Biochemist: The target is a YopX protein domain-containing protein.

Target sequence: MQVKDIHSTSETPWEFSVRQRIGDYIIEYRELIEFSQGSPLIGSLYINNEKIGKEELFGGPYLLKKNYLYIPKYVRKLWMSGFILCKIDLRTGQMENIGTIKSLIYLGCKDER

Starting minibinder: EELEEESMAFIVVLSINNEGEFEYEVLGGDYDEEEVEEYVEELEELIRREMRRHGLARRLRRALRQ

Modelled complex:
Amino acid sequence: MQVKDIHSTSETPWEFSVRQRIGDYIIEYRELIEFSQGSPLIGSLYINNEKIGKEELFGGPYLLKKNYLYIPKYVRKLWMSGFILCKIDLRTGQMENIGTIKSLIYLGCKDER
Amino acid sequence: EELEEESMAFIVVLSINNEGEFEYEVLGGDYDEEEVEEYVEELEELIRREMRRHGLARRLRRALRQ
Repeated sequence: MQVKDIHSTSETPWEFSVRQRIGDYIIEYRELIEFSQGSPLIGSLYINNEKIGKEELFGGPYLLKKNYLYIPKYVRKLWMSGFILCKIDLRTGQMENIGTIKSLIYLGCKDER
Repeated sequence: EELEEESMAFIVVLSINNEGEFEYEVLGGDYDEEEVEEYVEELEELIRREMRRHGLARRLRRALRQ
């Protein structure tokens, strides 16, 4: 029986891999910080040494399915702050927000199937 | 080809809404609803524990830096 993947046991929004190679992609966070005391970490995202977005900050952990990266994106507005799920096409760099703003997003993957 | 879909993991998006309640959605994969619900319960417990742990741990680190 396959052991669960590392995301389900060791990685959380407060503690995740800063740098990973997945296939042809090197995915890296830079300048990870807490946006408030005890908050999830957020930072700049780089893929193959190129910054994703202009001013966007991203949380973790992320999941990669084919050429799409699913990742929490930090959103700060006058009345609220939080995360929106972001789908990034790694071939083009285009980003798509999915759903609504949440206080926390955790991406889990069950790999035994 | 996606002919091996039954061997793919399912992906759960677990979130906490603005009212402080857990919610989830499943992204992709072929899944058994009961298996997903069991996994979600495990994830909720993990997140609750880590929220307590990191809040306390971070306060201690801040105090030591002073």

Structural biologist: Every structure here is modelled, and every verdict on binding is a prediction from the modelled interface, not a measurement.

Biochemist: The first round is R62Q, in the binder's second helix. What does that arginine touch?

Structural biologist: It has no lasting contact with the target. Predicted binding is about the same, and glutamine finds no partner either, so the position seems to lie outside the interface. The starting sequence remains the working design.

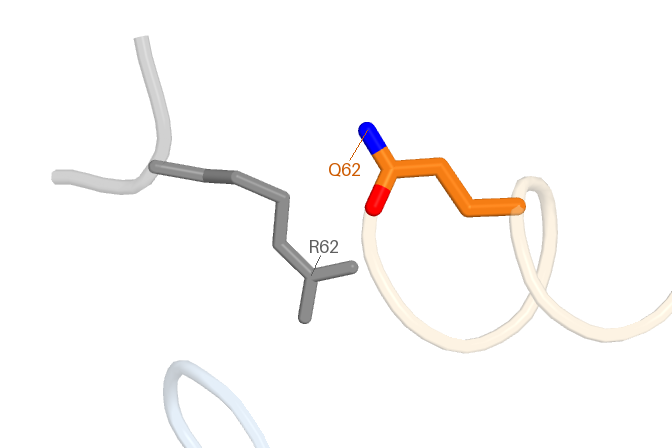
R62Q, with no target residue near enough to draw; close-ups show old side chains in gray, new ones in orange and target residues in blue. Throughout, dashed lines are the polar contacts of just the one model drawn; the text goes by what most predictions agree on, which may be fewer bonds.

Biochemist: What about M8W? That loop methionine only grazes the target's R113.

Structural biologist: The two designs rank about level. Tryptophan rests against target K65, but that brings no evident benefit, and the edit is not kept. The contact between binder E35 and target R113 also disappears, apparently without cost.

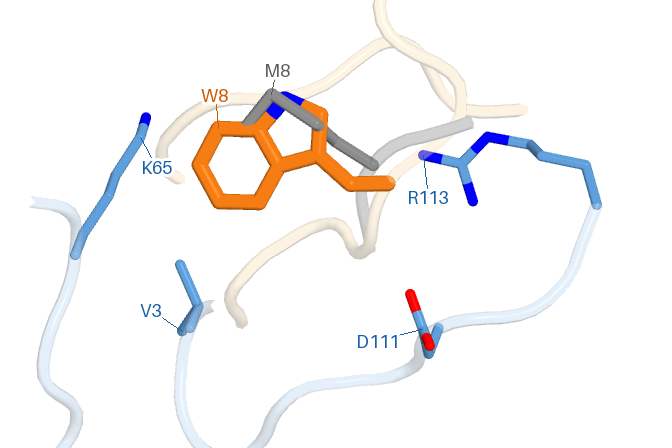
M8W with target V3, K65, D111 and R113.

Biochemist: I47Q changes a residue in the first helix that sits against target L104 and Y106. How does it fare?

Structural biologist: It is a large predicted loss. Glutamine still reaches Y106 but leaves L104, and the backbone of binder N17 loses its hydrogen bond to target S103. A polar amide probably suits this hydrophobic patch poorly. Isoleucine stays.

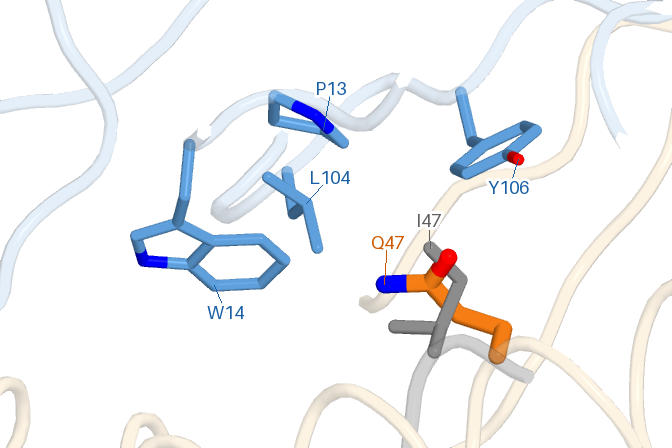
I47Q among target P13, W14, L104 and Y106.

Biochemist: R62E reverses the charge of the arginine that has no target partner. Does that matter?

Structural biologist: The ranking hardly moves. Glutamate also stays clear of the target, and new contacts elsewhere, such as binder L56 with target W14, bring no net advantage. The working design is unchanged.

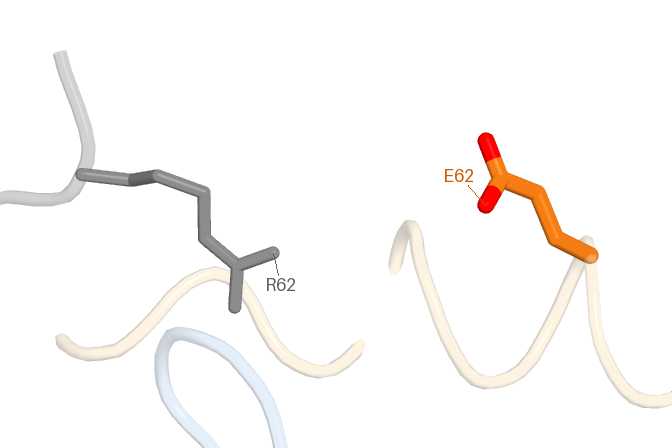
R62E, with no target residue close enough to show.

Biochemist: On the second strand, binder E23 forms a salt bridge with target K102. What happens with E23L?

Structural biologist: Predicted binding is weaker. Leucine only brushes the lysine and cannot pair with its charge, so the missing salt bridge is the likely cause. E23 is retained.

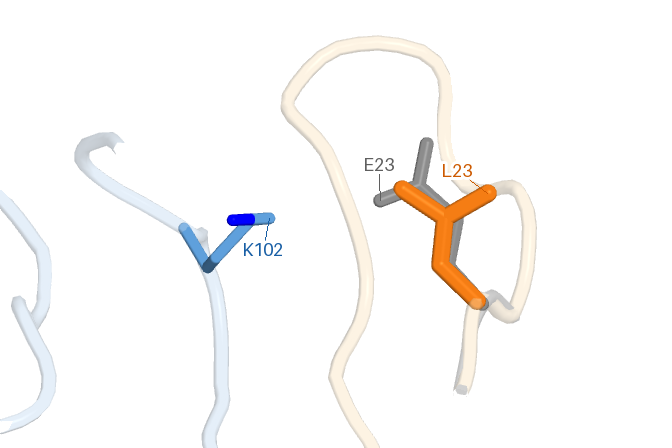
E23L beside target K102.

Biochemist: And S15N? This serine on the first strand lies against target K102 and I105.

Structural biologist: It comes out behind in the prediction and is dropped. Asparagine touches the same residues, so the local contacts don't explain the result. Binder A9 does lose touch with target D111, and perhaps the larger side chain disturbs how the strand sits.

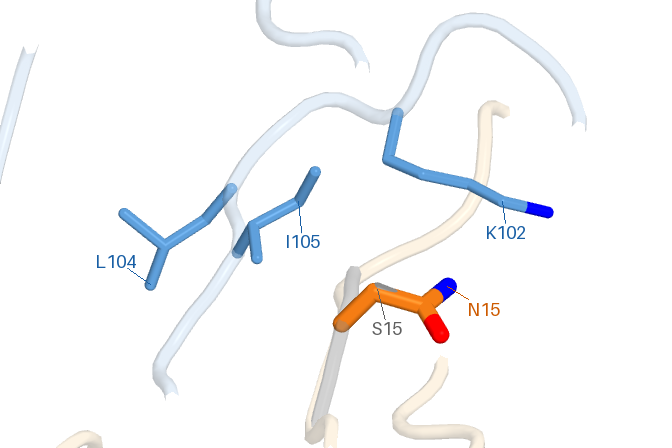
S15N with target K102, L104 and I105.

Biochemist: The next round pairs E6D with I16F. Binder E6, in a loop, skims target R113, while I16 contacts target S103 and L104 and hydrogen-bonds to their backbones. What is the result?

Structural biologist: The pair ranks worse, so neither is kept. Aspartate lightly touches target K65 and K66. Phenylalanine preserves the backbone bonds and the L104 contact but no longer nestles against S103. The ring may fit less well, though the two effects can't be separated.

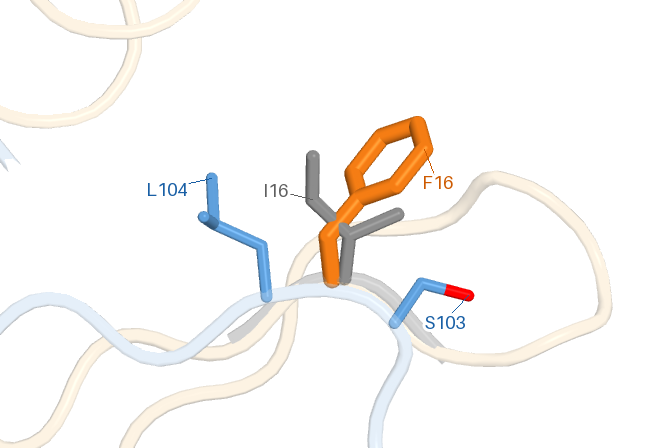
I16F next to target S103 and L104.

Biochemist: How about L14K with E42F? Binder L14 pairs its backbone with target Y106, and E42, in the first helix, has no regular partner.

Structural biologist: That makes a much poorer predicted binder, and both are discarded. Lysine keeps the backbone bond and phenylalanine meets target H7, but the binder shifts on the target. A charge in place of leucine might upset hydrophobic packing around the strand, although either edit could be responsible.

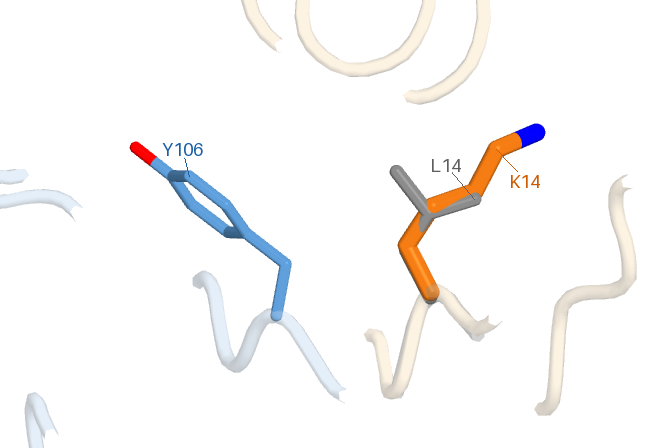
L14K alongside target Y106.

Biochemist: L46G removes a side chain in the first helix that only just reaches target Y106. What follows?

Structural biologist: A predicted loss, so leucine stays. Glycine makes no lasting target contact. Since the old contact is so light, the cost may lie within the binder: glycine favors helices poorly and supplies no side chain to support the fold.

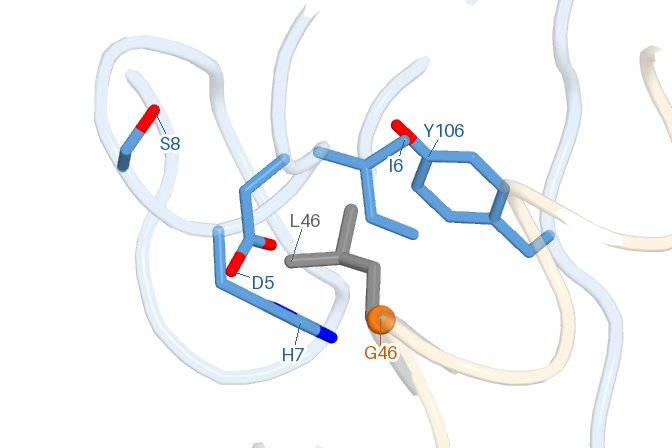
L46G with target D5, I6, H7, S8 and Y106.

Biochemist: Now take L14A with Y39R. Binder L14 has that backbone bond to target Y106. Y39, in the first helix, lies across target G108, C109 and K110 and hydrogen-bonds to the C109 backbone.

Structural biologist: This design falls far behind in the prediction and is set aside. Alanine keeps the backbone bond, while arginine trades all the tyrosine's contacts for a salt bridge with target D5. Losing the ring and hydroxyl plausibly hurts, but shrinking the leucine may contribute too.

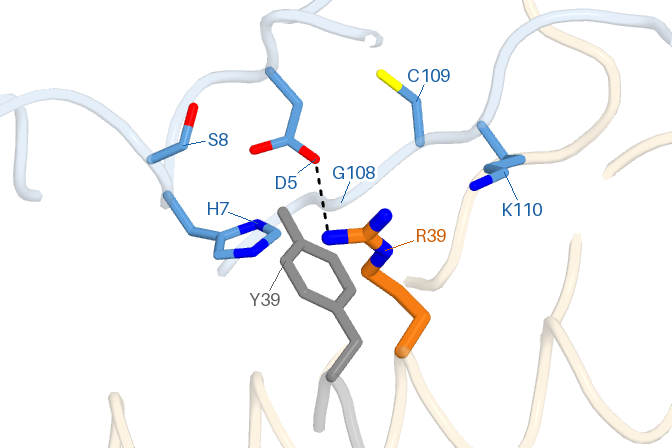
Y39R amid target D5, H7, G108, C109 and K110.

Biochemist: What does A9K do? The alanine begins the first strand and touches target D111.

Structural biologist: Predicted binding is stronger, and A9K enters the working design. Lysine lies against target E112 and forms a backbone hydrogen bond with target K110. Nearby, binder S7 pairs its backbone with E112, and binder M8 meets target C109. The gain likely reflects longer strand pairing, perhaps helped by a positive charge beside acidic residues.

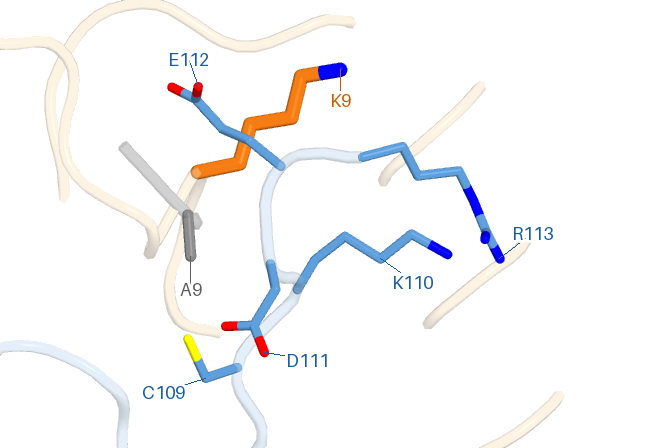
A9K with target C109, K110, D111, E112 and R113.

Biochemist: Then come S7E and K9E, at the binder positions now bonded to target E112 and K110. How do they compare?

Structural biologist: They rank worse than the working design, which keeps S7 and K9. Both backbone bonds vanish, and binder E9 sits close to target D111. Repulsion between like charges may peel this end away, though neither edit is tested alone.

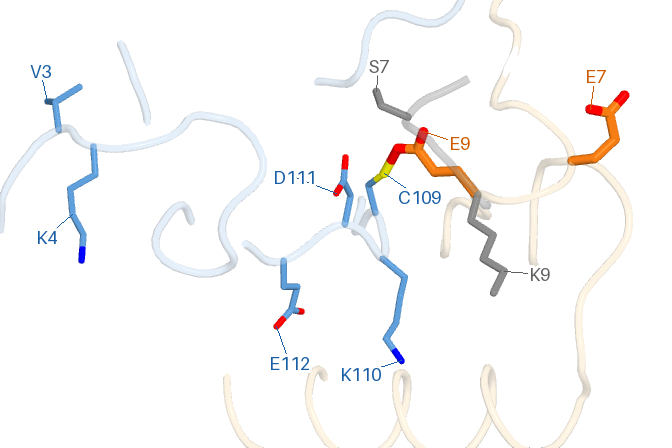
S7E and K9E near target K4, K110, D111 and E112.

Biochemist: What of N18M with L56E? Binder N18, in a loop, has glancing contact with target M80, I101 and S103. L56, in the second helix, has no consistent partner.

Structural biologist: The pair comes out ahead in the prediction, and both join the working design. Methionine settles against target M80, K102 and S103, glutamate contacts target W14, and the backbone of binder I16 gains a hydrogen bond to S103. Fuller packing at either site could explain it, so the credit belongs to the pair.

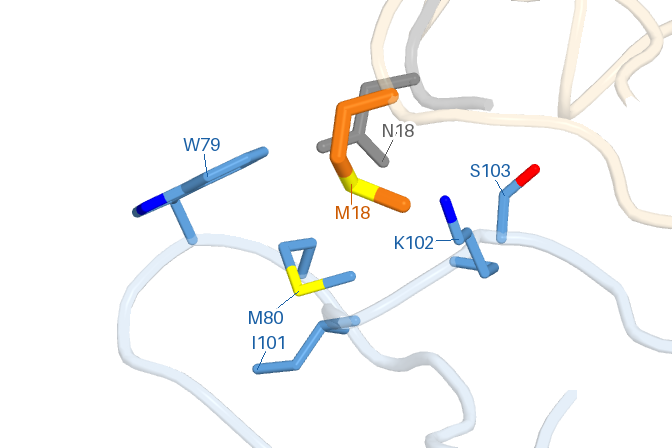
N18M among target W79, M80, I101, K102 and S103.

Biochemist: F10Q and I11W are neighbors on the first strand. Binder F10 touches target K110 and pairs with its backbone, while I11 rests on target L63. What is predicted?

Structural biologist: A poorer predicted binder, so neither carries forward. Glutamine holds only the backbone bond, and tryptophan spreads over target L63, K65 and C109. The binder moves, losing the backbone bonds of its S7 and K9. The added bulk or the missing phenyl ring may be disrupting the strand pairing.

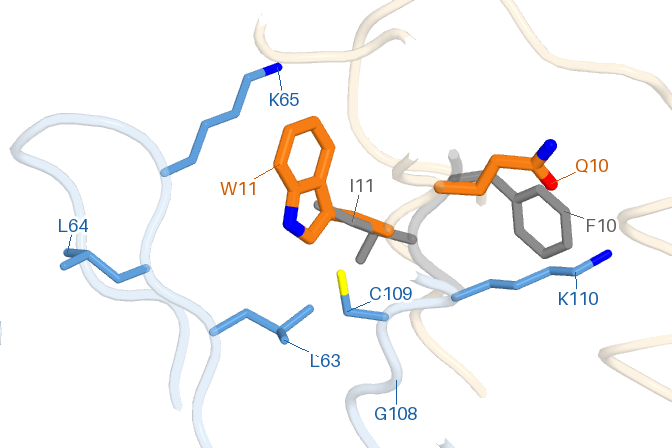
F10Q and I11W with target L63, K65, C109 and K110.

Biochemist: I47F puts an aromatic ring where isoleucine meets target L104 and Y106. How does that go?

Structural biologist: Predicted binding is far weaker, and isoleucine stays. Phenylalanine keeps both partners and adds target P13 and W14, but binder E50 leaves W14, and binder I16 and N17 each lose a hydrogen bond to target S103. Taken with I47Q, this suggests a site selective for size and shape as well as hydrophobicity.

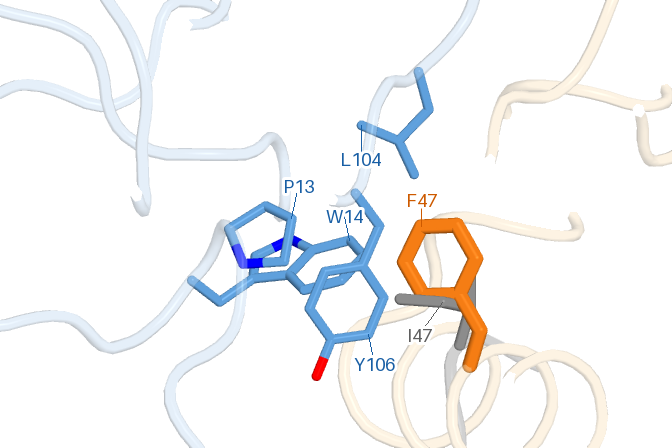
I47F among target P13, W14, L104 and Y106.

Biochemist: And Y39E with R59S? Binder Y39 still covers target G108 and C109 and bonds to the latter's backbone. R59, in the second helix, grazes target F35 and S36.

Structural biologist: The predicted loss is large, and both are rejected. Glutamate merely skims target K110, and serine just reaches S36. Both rounds that replace the tyrosine fare very badly, which points to its importance, although each includes another edit.

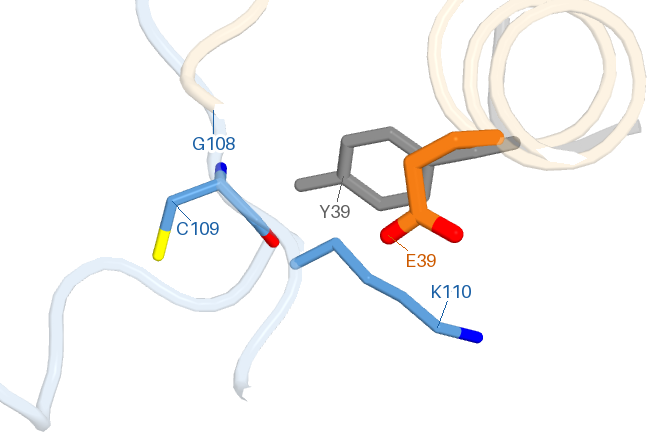
Y39E beside target G108, C109 and K110.

Biochemist: What about S7N with S15A? Binder S7 pairs with the backbone of target E112, and S15 touches target K102.

Structural biologist: Predicted binding is essentially unchanged, so the working design stands. Asparagine keeps the backbone bond, which needs no serine hydroxyl, and alanine keeps the K102 contact.

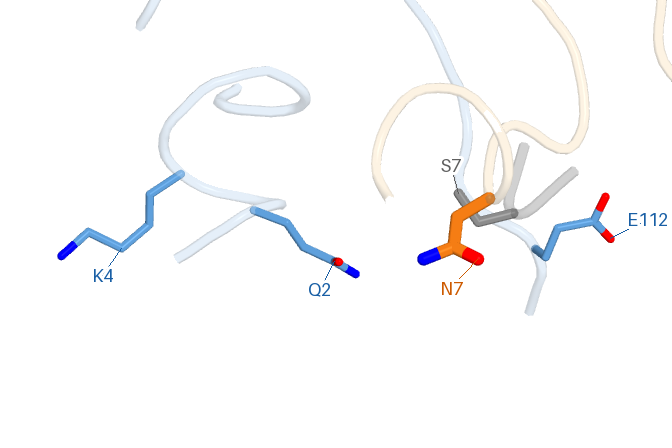
S7N with target Q2, K4 and E112.

Biochemist: G28A adds a methyl group on the second strand, where glycine has no persistent target contact. Any effect?

Structural biologist: It ranks about the same and is not adopted. Alanine makes only faint contact with target K65. Elsewhere, binder R61 gains a salt bridge with target E34 and binder E56 leaves target W14, changes that may be minor or may offset each other.

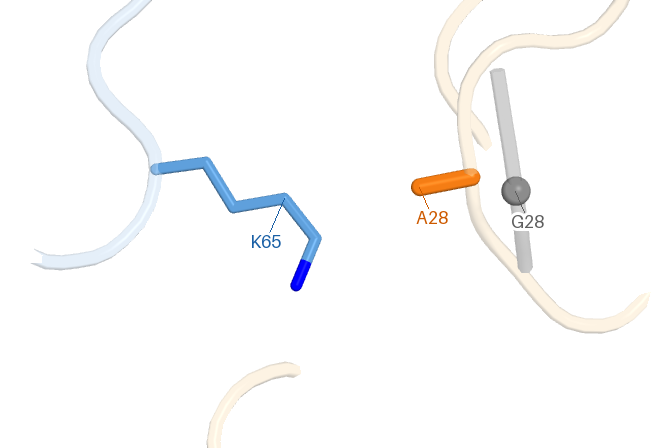
G28A near target K65.

Biochemist: How does S15A fare alone, at the serine next to target K102?

Structural biologist: It is roughly a tie in the prediction, so serine stays. Alanine holds the same contact, suggesting that small size matters more than the hydroxyl. Binder I16 and N17 each lose a hydrogen bond to target S103 here too, so those losses alone probably don't explain the outcomes at binder position 47.

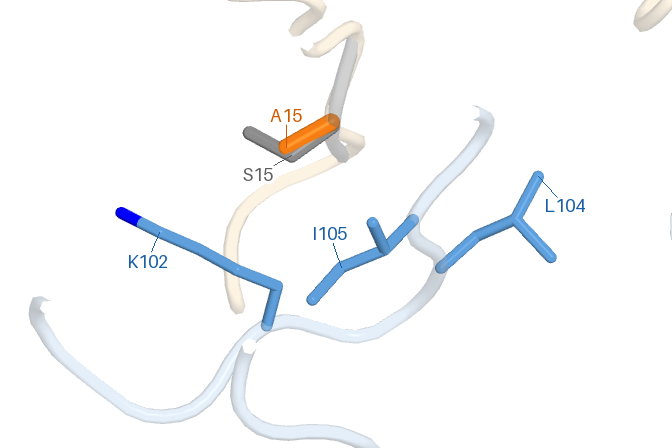
S15A with target K102, L104 and I105.

Biochemist: Which design is best overall?

Structural biologist: The one carrying A9K, N18M and L56E. It ranks better than the start, and its interface is predicted with confidence.

Final sequence: EELEEESMKFIVVLSINMEGEFEYEVLGGDYDEEEVEEYVEELEELIRREMRRHGEARRLRRALRQ

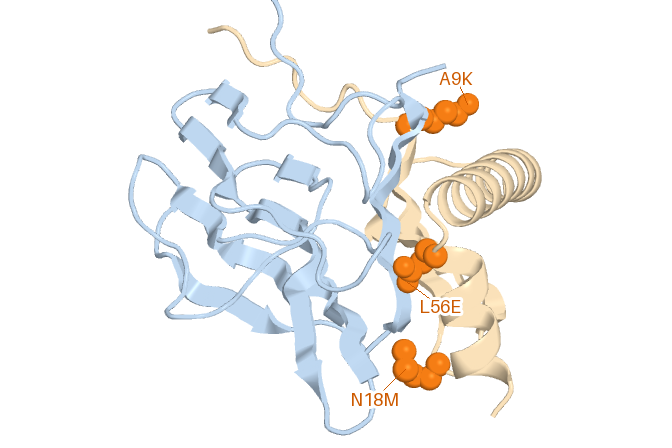
The final complex, with the target pale blue, the binder pale orange and the side chains from A9K, N18M and L56E as orange spheres.

Biochemist: So what does this target want from a binder?

Structural biologist: The predictions favor a long run of backbone pairing, from binder positions 7 to 16, along the target's S103 to E112. Hydrophobic I11 and V13 on that strand meet target leucines. Lysine is favored at binder position 9, a small residue at 15, and glutamate at 23 to pair with target K102. Methionine at 18 and glutamate at 56 are favored together.

On the first helix, the predictions favor isoleucine at 47 against target L104 and Y106, leucine over glycine at 46, and probably tyrosine at 39. Binder E50, M51 and H54 gather around target W14.

They disfavor glutamine or phenylalanine at binder position 47 and, with less certainty because the edits come in pairs, acids at 7 and 9, large aromatics at 11 or 16, and replacing F10, L14 or Y39. Extra contacts alone do not ensure a predicted gain, especially when the strand pairing suffers.